User: The target is the DUF3263 domain-containing protein from Actinorhabdospora filicis.

Target sequence: MSLSPLELSVLRFEKAWWKRPGVKEQKIREVFGWTLTQYYQRLNALVERPEAMAAEPRVVRRLQRMRARRMYWQ

Starting minibinder: SKKEVEALKRIGEMVLNPKTSVEEIAEEIKKEFGVKESARKELEEFLKEAKKIESKEEVFDYLSEGILKIQEKEEEEAQ

Advisor: All structures and outcomes here come from computer prediction, with no binding measured.

User: What is the expected outcome of Leu8→Trp and Glu76→Gln in the binder? Leu8, in helix 1, rests against target Arg69; Glu76, in helix 4, salt-bridges target Arg58.

Advisor: Probably diminished binding, so the starting sequence remains the working design. Trp8 still meets Arg69, but Gln76 only grazes Arg58. Losing that charge pair may hurt, as may tryptophan's bulk.

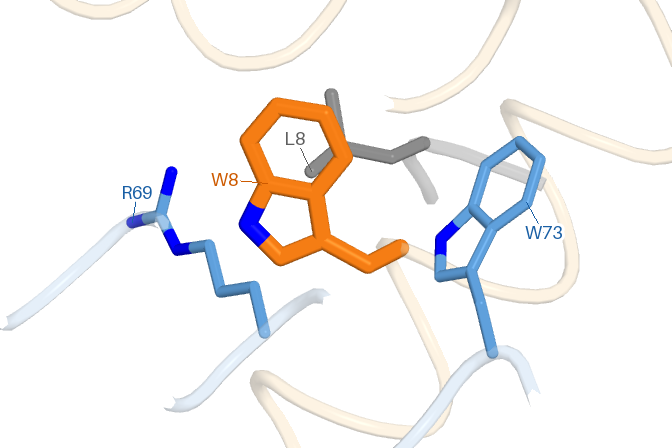
Leu8→Trp near target Arg69 and Trp73, with the old side chain gray, the new orange and target residues blue. In every panel, a dashed line is a polar contact in that particular model; a bond that most other predictions lack is treated as absent in the text.

User: Could Phe60→Asp, Glu65→Tyr and Glu75→Asp, all in helix 4, cost some grip? Phe60 lies against target Arg69 and Trp73, Glu65 pairs with Lys24, and Glu75 brushes Arg58.

Advisor: Yes, the predicted grip loosens. Tyr65 hydrogen-bonds to the target's Trp18 backbone and Asp75 salt-bridges Arg58, but Asp60 touches only Trp73. Charge may suit that aromatic neighbour poorly.

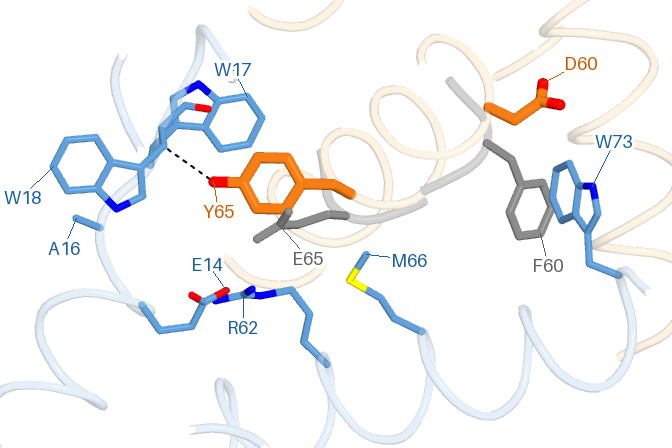
Glu65→Tyr and Phe60→Asp, with target Trp18, Met66 and Trp73.

User: If we make Phe60→Glu and Tyr62→Gln, do we lose affinity? Tyr62, also in helix 4, covers target Lys19, Arg20 and Pro21.

Advisor: Yes, predicted affinity falls. Glu60 hydrogen-bonds to target Trp73 but leaves Arg69, and Gln62 finds no lasting partner. Both positions may prefer more hydrophobic side chains.

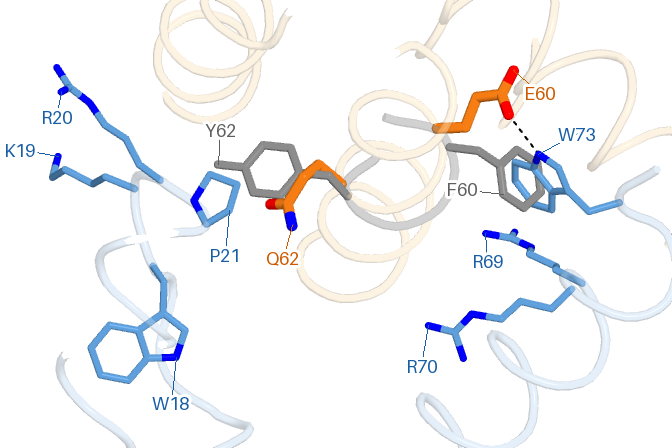
Tyr62→Gln and Phe60→Glu, with target Lys19, Pro21 and Trp73.

User: Are Tyr62→Ile and Glu76→Asp, at those same target patches, tolerated?

Advisor: Yes, with modelled affinity about unchanged; the working design stays. Asp76 preserves the salt bridge to target Arg58. Ile62 makes no stable contact, suggesting that tyrosine's contacts are dispensable here.

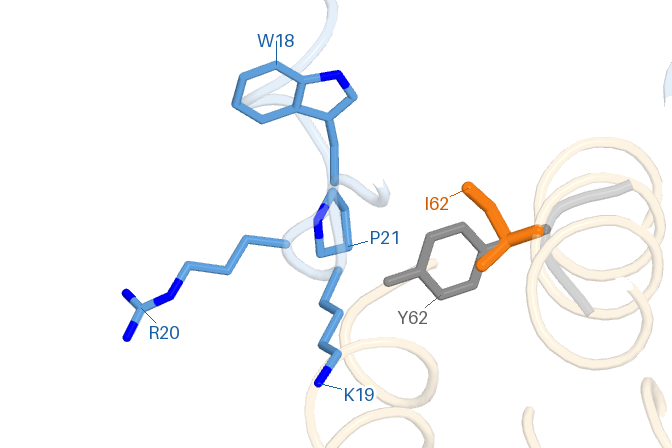
Tyr62→Ile beside target Lys19, Arg20 and Pro21.

User: Are Leu8→Gln and Glu57→Leu harmful or helpful? Glu57, in helix 4, salt-bridges target Arg70 and touches Trp73.

Advisor: Harmful, by prediction. Gln8 hydrogen-bonds to target Arg69 and meets Trp73, but Leu57 hardly reaches Trp73, and binder Lys9 and Lys56 lose contact with it. That looser hold on the tryptophan may be the cost.

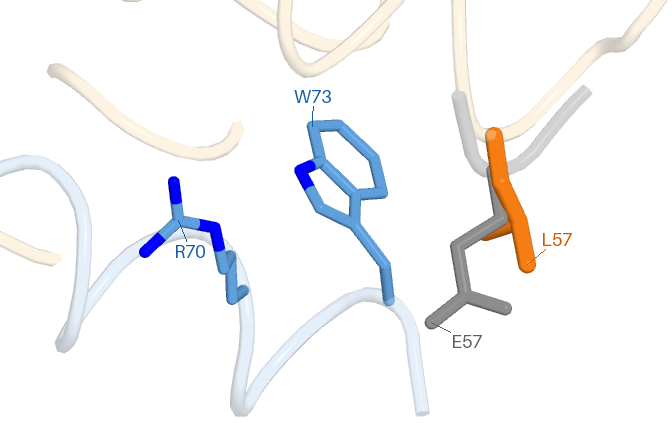
Glu57→Leu beside target Arg70 and Trp73.

User: What is expected of Lys56→Glu, Glu57→Arg and Gly66→Lys in helix 4? The first two touch target Trp73; Gly66 has no regular partner.

Advisor: Probably improved binding, and this becomes the working design. Glu56 and Arg57 both touch Trp73, though the Arg70 salt bridge from position 57 goes. Lys66 lies against target Trp17 and hydrogen-bonds to the Trp18 backbone. That added reach plausibly helps, but no swap is isolated.

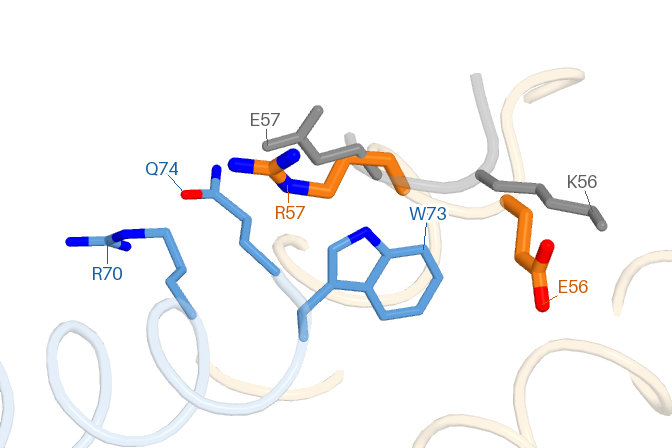
Glu57→Arg and Lys56→Glu, with target Arg70, Trp73 and Gln74.

User: Could Phe46→Ile and Ser64→Asp loosen the grip? Phe46, in helix 3, touches target Trp17; Ser64, in helix 4, hydrogen-bonds to target Arg69.

Advisor: Yes, it loosens in the model. Ile46 still meets Trp17, and Asp64 gains a salt bridge to Arg69, so the contacts don't explain the decline.

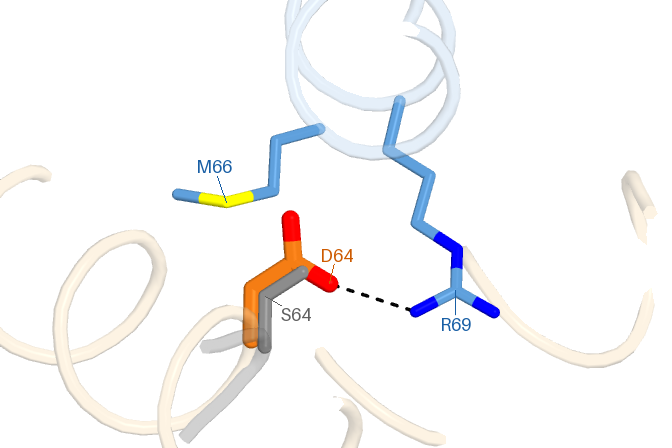
Ser64→Asp beside target Met66 and Arg69.

User: Do we lose affinity with Phe60→Tyr, Asp61→Glu and Tyr62→Phe? Asp61 sits against target Arg70, and Tyr62 now hydrogen-bonds to the Lys19 backbone.

Advisor: No, predicted affinity is roughly kept, and the working design stands. Tyr60 hydrogen-bonds to the target's Arg69 backbone, Glu61 salt-bridges Arg70, and Phe62 keeps the packing without the hydrogen bond. These conservative changes may offset one another.

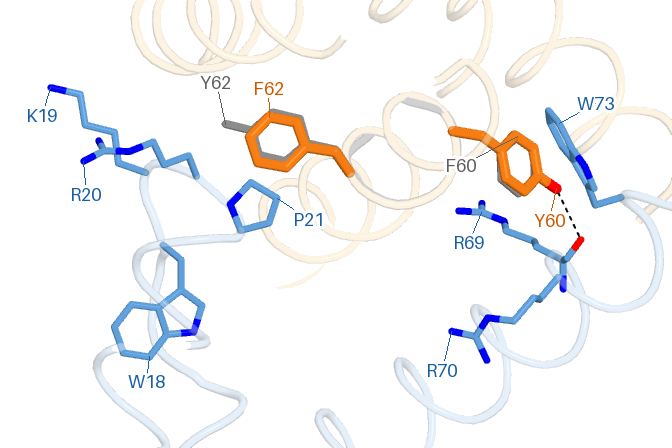
Tyr62→Phe and Phe60→Tyr, with target Lys19, Pro21, Arg69 and Trp73.

User: Is Tyr62→Phe tolerated alongside Glu42→Asp? Glu42, in helix 3, touches target Trp17.

Advisor: Yes, and computed affinity even improves, so both swaps carry forward. Asp42 lets go of Trp17, while Phe62 settles against target Arg20 and Pro21. A nonpolar ring suits proline, but the earlier Phe62 mutant gained nothing, so the cause is uncertain.

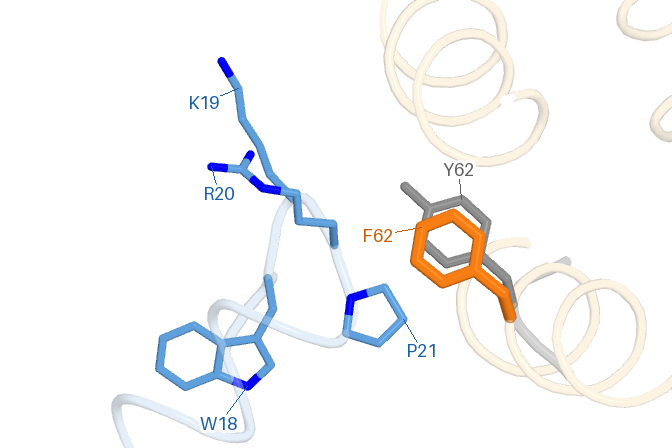
Tyr62→Phe beside target Lys19, Arg20 and Pro21.

User: Are Asp61→Pro and Glu76→Met, facing target Arg70 and Arg58 respectively, harmful or helpful?

Advisor: Very harmful, according to the prediction. Pro61 only skims target Met66 and Arg70, and Met76 touches Arg58 without a salt bridge. Proline probably distorts helix 4, and both swaps remove acids facing arginines.

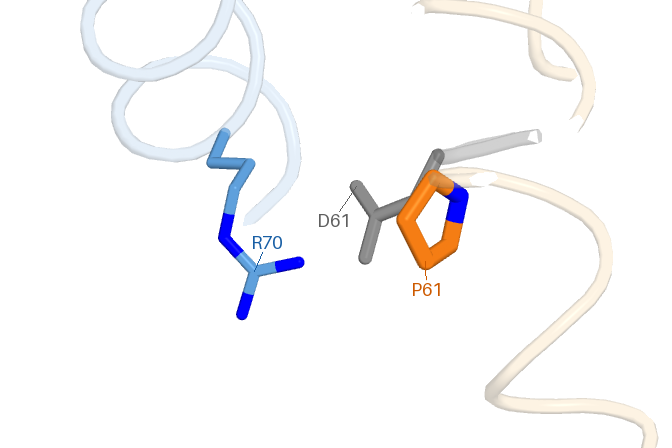
Asp61→Pro beside target Arg70.

User: What should we expect from Glu4→Gln, Phe60→Tyr and Glu76→Gln? Glu4, in helix 1, salt-bridges target Arg65 and Arg69.

Advisor: Probably much diminished binding. Gln4 only hydrogen-bonds to Arg69, Gln76 merely touches target Arg58, and Tyr60 again bonds to the Arg69 backbone. Since Tyr60 appeared in a neutral mutant, the lost negative charges are the likelier cause.

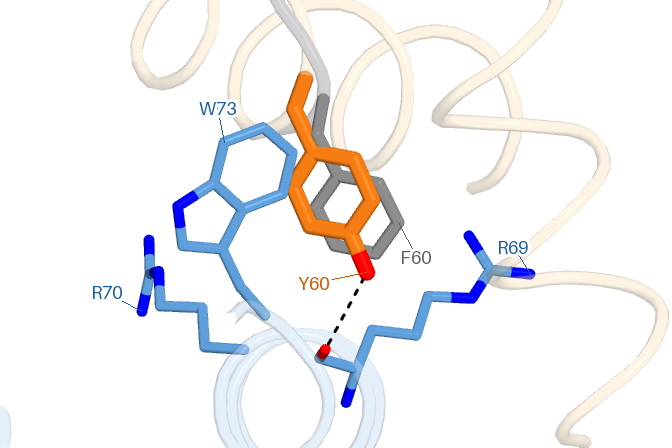
Phe60→Tyr among target Arg69, Arg70 and Trp73.

User: Could Lys9→Glu, Glu49→Asp and Glu72→Asn cost some grip? Lys9 (helix 1) hydrogen-bonds to the target's Trp73 backbone, Glu49 (helix 3) touches its Lys19, and Glu72 (helix 4) salt-bridges its Arg62.

Advisor: Yes, the predicted grip loosens sharply. No reliable bound arrangement emerges, so new contacts cannot be read. Asparagine cannot form the Arg62 salt bridge, which is one possible reason.

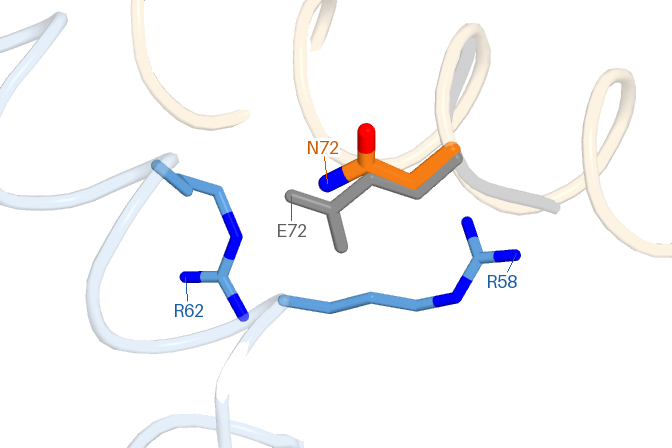
Glu72→Asn, overlaid on the working design's pose, with target Arg58 and Arg62.

User: If we make Phe46→Trp, Asp61→Leu and Ser64→Tyr, does affinity drop? The originals meet target Trp17, Arg70 and Arg69 respectively.

Advisor: Yes, predicted affinity falls steeply. Trp46 stays on Trp17, and Leu61 and Tyr64 spread over target Met66 and nearby arginines, yet binder Leu8 and Lys9 lose contacts. The added bulk may push helix 1 aside.

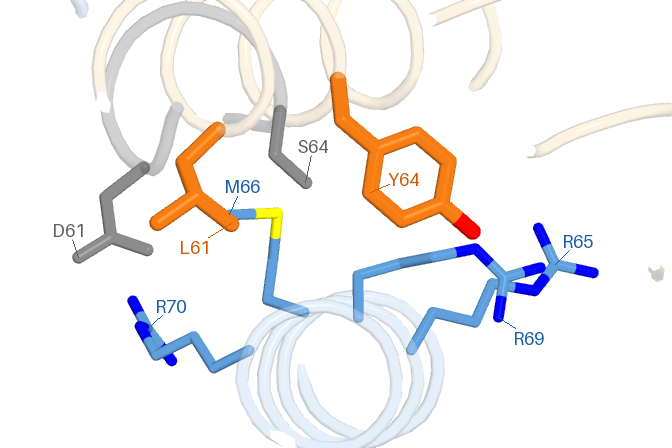
Asp61→Leu and Ser64→Tyr, with target Arg65, Met66, Arg69 and Arg70.

User: Are Glu4→Asp and Phe60→Leu tolerated? Both originals contact target Arg69, with Glu4 also reaching Arg65 and Phe60 reaching Trp73.

Advisor: Yes, and modelled affinity improves, making this the working design. Asp4 keeps the Arg69 salt bridge, and Leu60 touches only Trp73. Binder Leu8 now also meets Trp73, while Lys9 shifts to the target's Tyr72 backbone. A smaller hydrophobic residue may seat the tryptophan better, though either swap could be responsible.

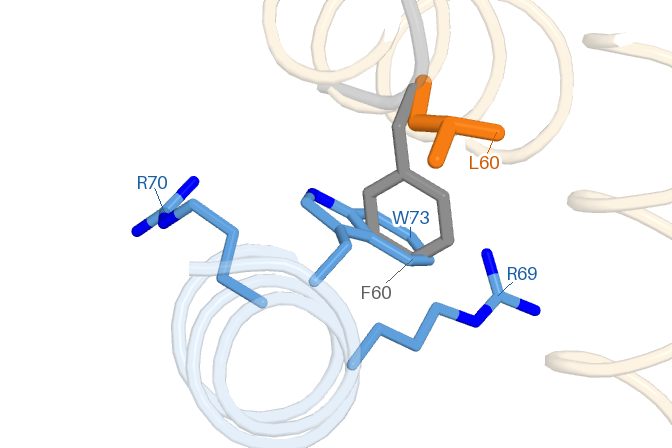
Phe60→Leu among target Arg69, Arg70 and Trp73.

User: Are Leu8→Phe, Lys9→Thr and Lys69→Asp harmful or helpful? Besides those helix 1 contacts, binder Lys69 in helix 4 hydrogen-bonds to the target's Glu14 and Ala16 backbone and touches Trp17 and Arg62.

Advisor: Strongly harmful in the prediction, with no trustworthy placement of the binder. Aspartate might seem to suit Arg62, but it cannot donate lysine's hydrogen bonds. That could matter, as could the helix 1 swaps.

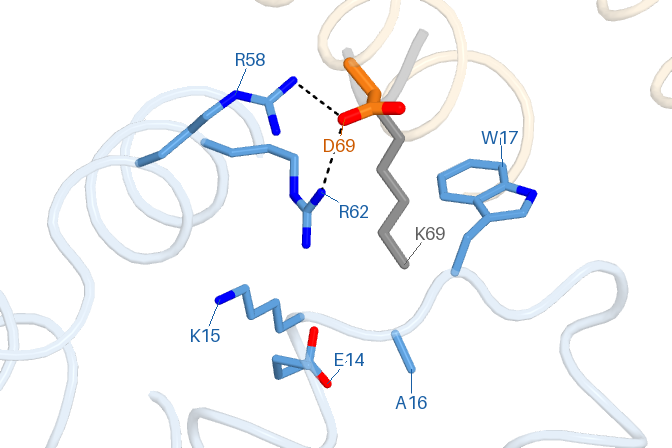
Lys69→Asp near target Glu14, Ala16, Trp17 and Arg62.

User: What is the expected outcome of Glu49→Leu and Glu72→His, which face target Lys19 and Arg62 respectively?

Advisor: Probably far weaker binding, and the model cannot settle on a complex. Histidine, like asparagine, lacks the negative charge to pair with Arg62. Both mutants also alter binder Glu49, however, so the two positions cannot be separated.

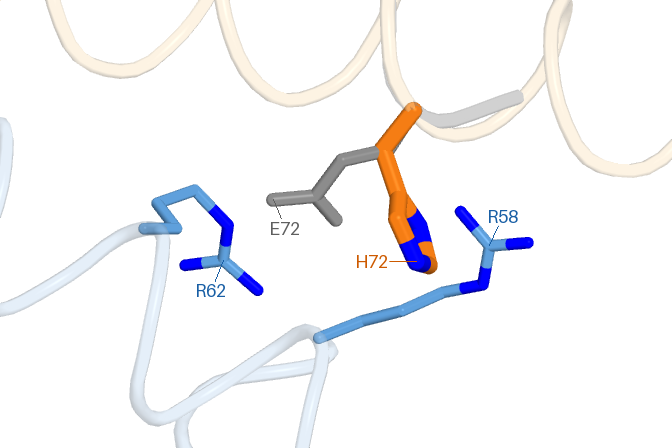
Glu72→His, overlaid on the working design's pose, with target Arg58 and Arg62.

User: Could Leu8→Tyr and Phe62→Asp weaken the grip? Leu8 touches target Arg69 and Trp73, and Phe62 covers Arg20 and Pro21.

Advisor: Yes, the predicted grip loosens greatly. Tyr8 keeps both partners, but Asp62 scarcely reaches Pro21, and binder Val5 and Phe46 lose contacts. Crowding at position 8 or charge at 62 may unsettle the fit.

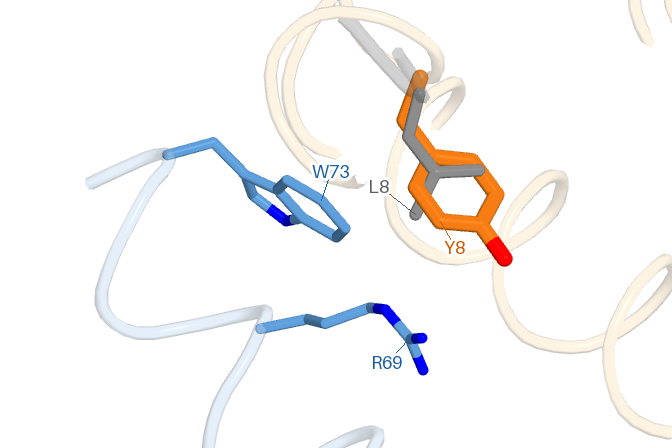
Leu8→Tyr beside target Arg69 and Trp73.

User: Which design comes out best?

Advisor: The one carrying Glu4→Asp, Glu42→Asp, Lys56→Glu, Glu57→Arg, Phe60→Leu, Tyr62→Phe and Gly66→Lys. It is predicted to bind far better than the start, with a confidently modelled interface.

Final sequence: SKKDVEALKRIGEMVLNPKTSVEEIAEEIKKEFGVKESARKDLEEFLKEAKKIESEREVLDFLSEKILKIQEKEEEEAQ

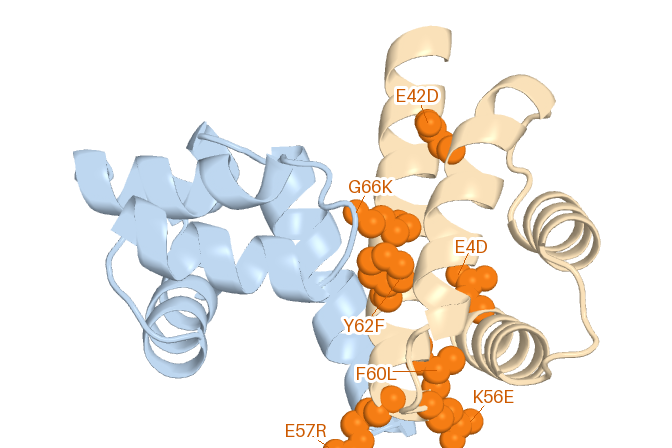
The whole final complex, with the target pale blue, the binder pale orange and side chains differing from the start as orange spheres.

User: What does this target want from a binder?

Advisor: The predictions favor acids facing its arginines: binder Asp4 at Arg69, Asp61 at Arg70, Glu72 at Arg62 and Glu76 at Arg58. Either acid seems acceptable at positions 4, 61 and 76.

They also favor packing around its tryptophans. Binder Leu8, Leu60 and Arg57 surround target Trp73, while Phe46, Lys66, Lys69 and Ile70 meet target Trp17, with both lysines hydrogen-bonding to the nearby backbone. Binder Phe62 covers target Pro21, Leu68 lies against Met66 and neighbouring arginines, and small Ser64 bonds to Arg69.

On the binder, they argue against neutralizing those acids, replacing Leu8, Lys9, Glu49, Ser64 or Lys69, putting acids at 60 or 62, and placing proline within helix 4. Every mutant combines swaps, so these single-position preferences remain inferences.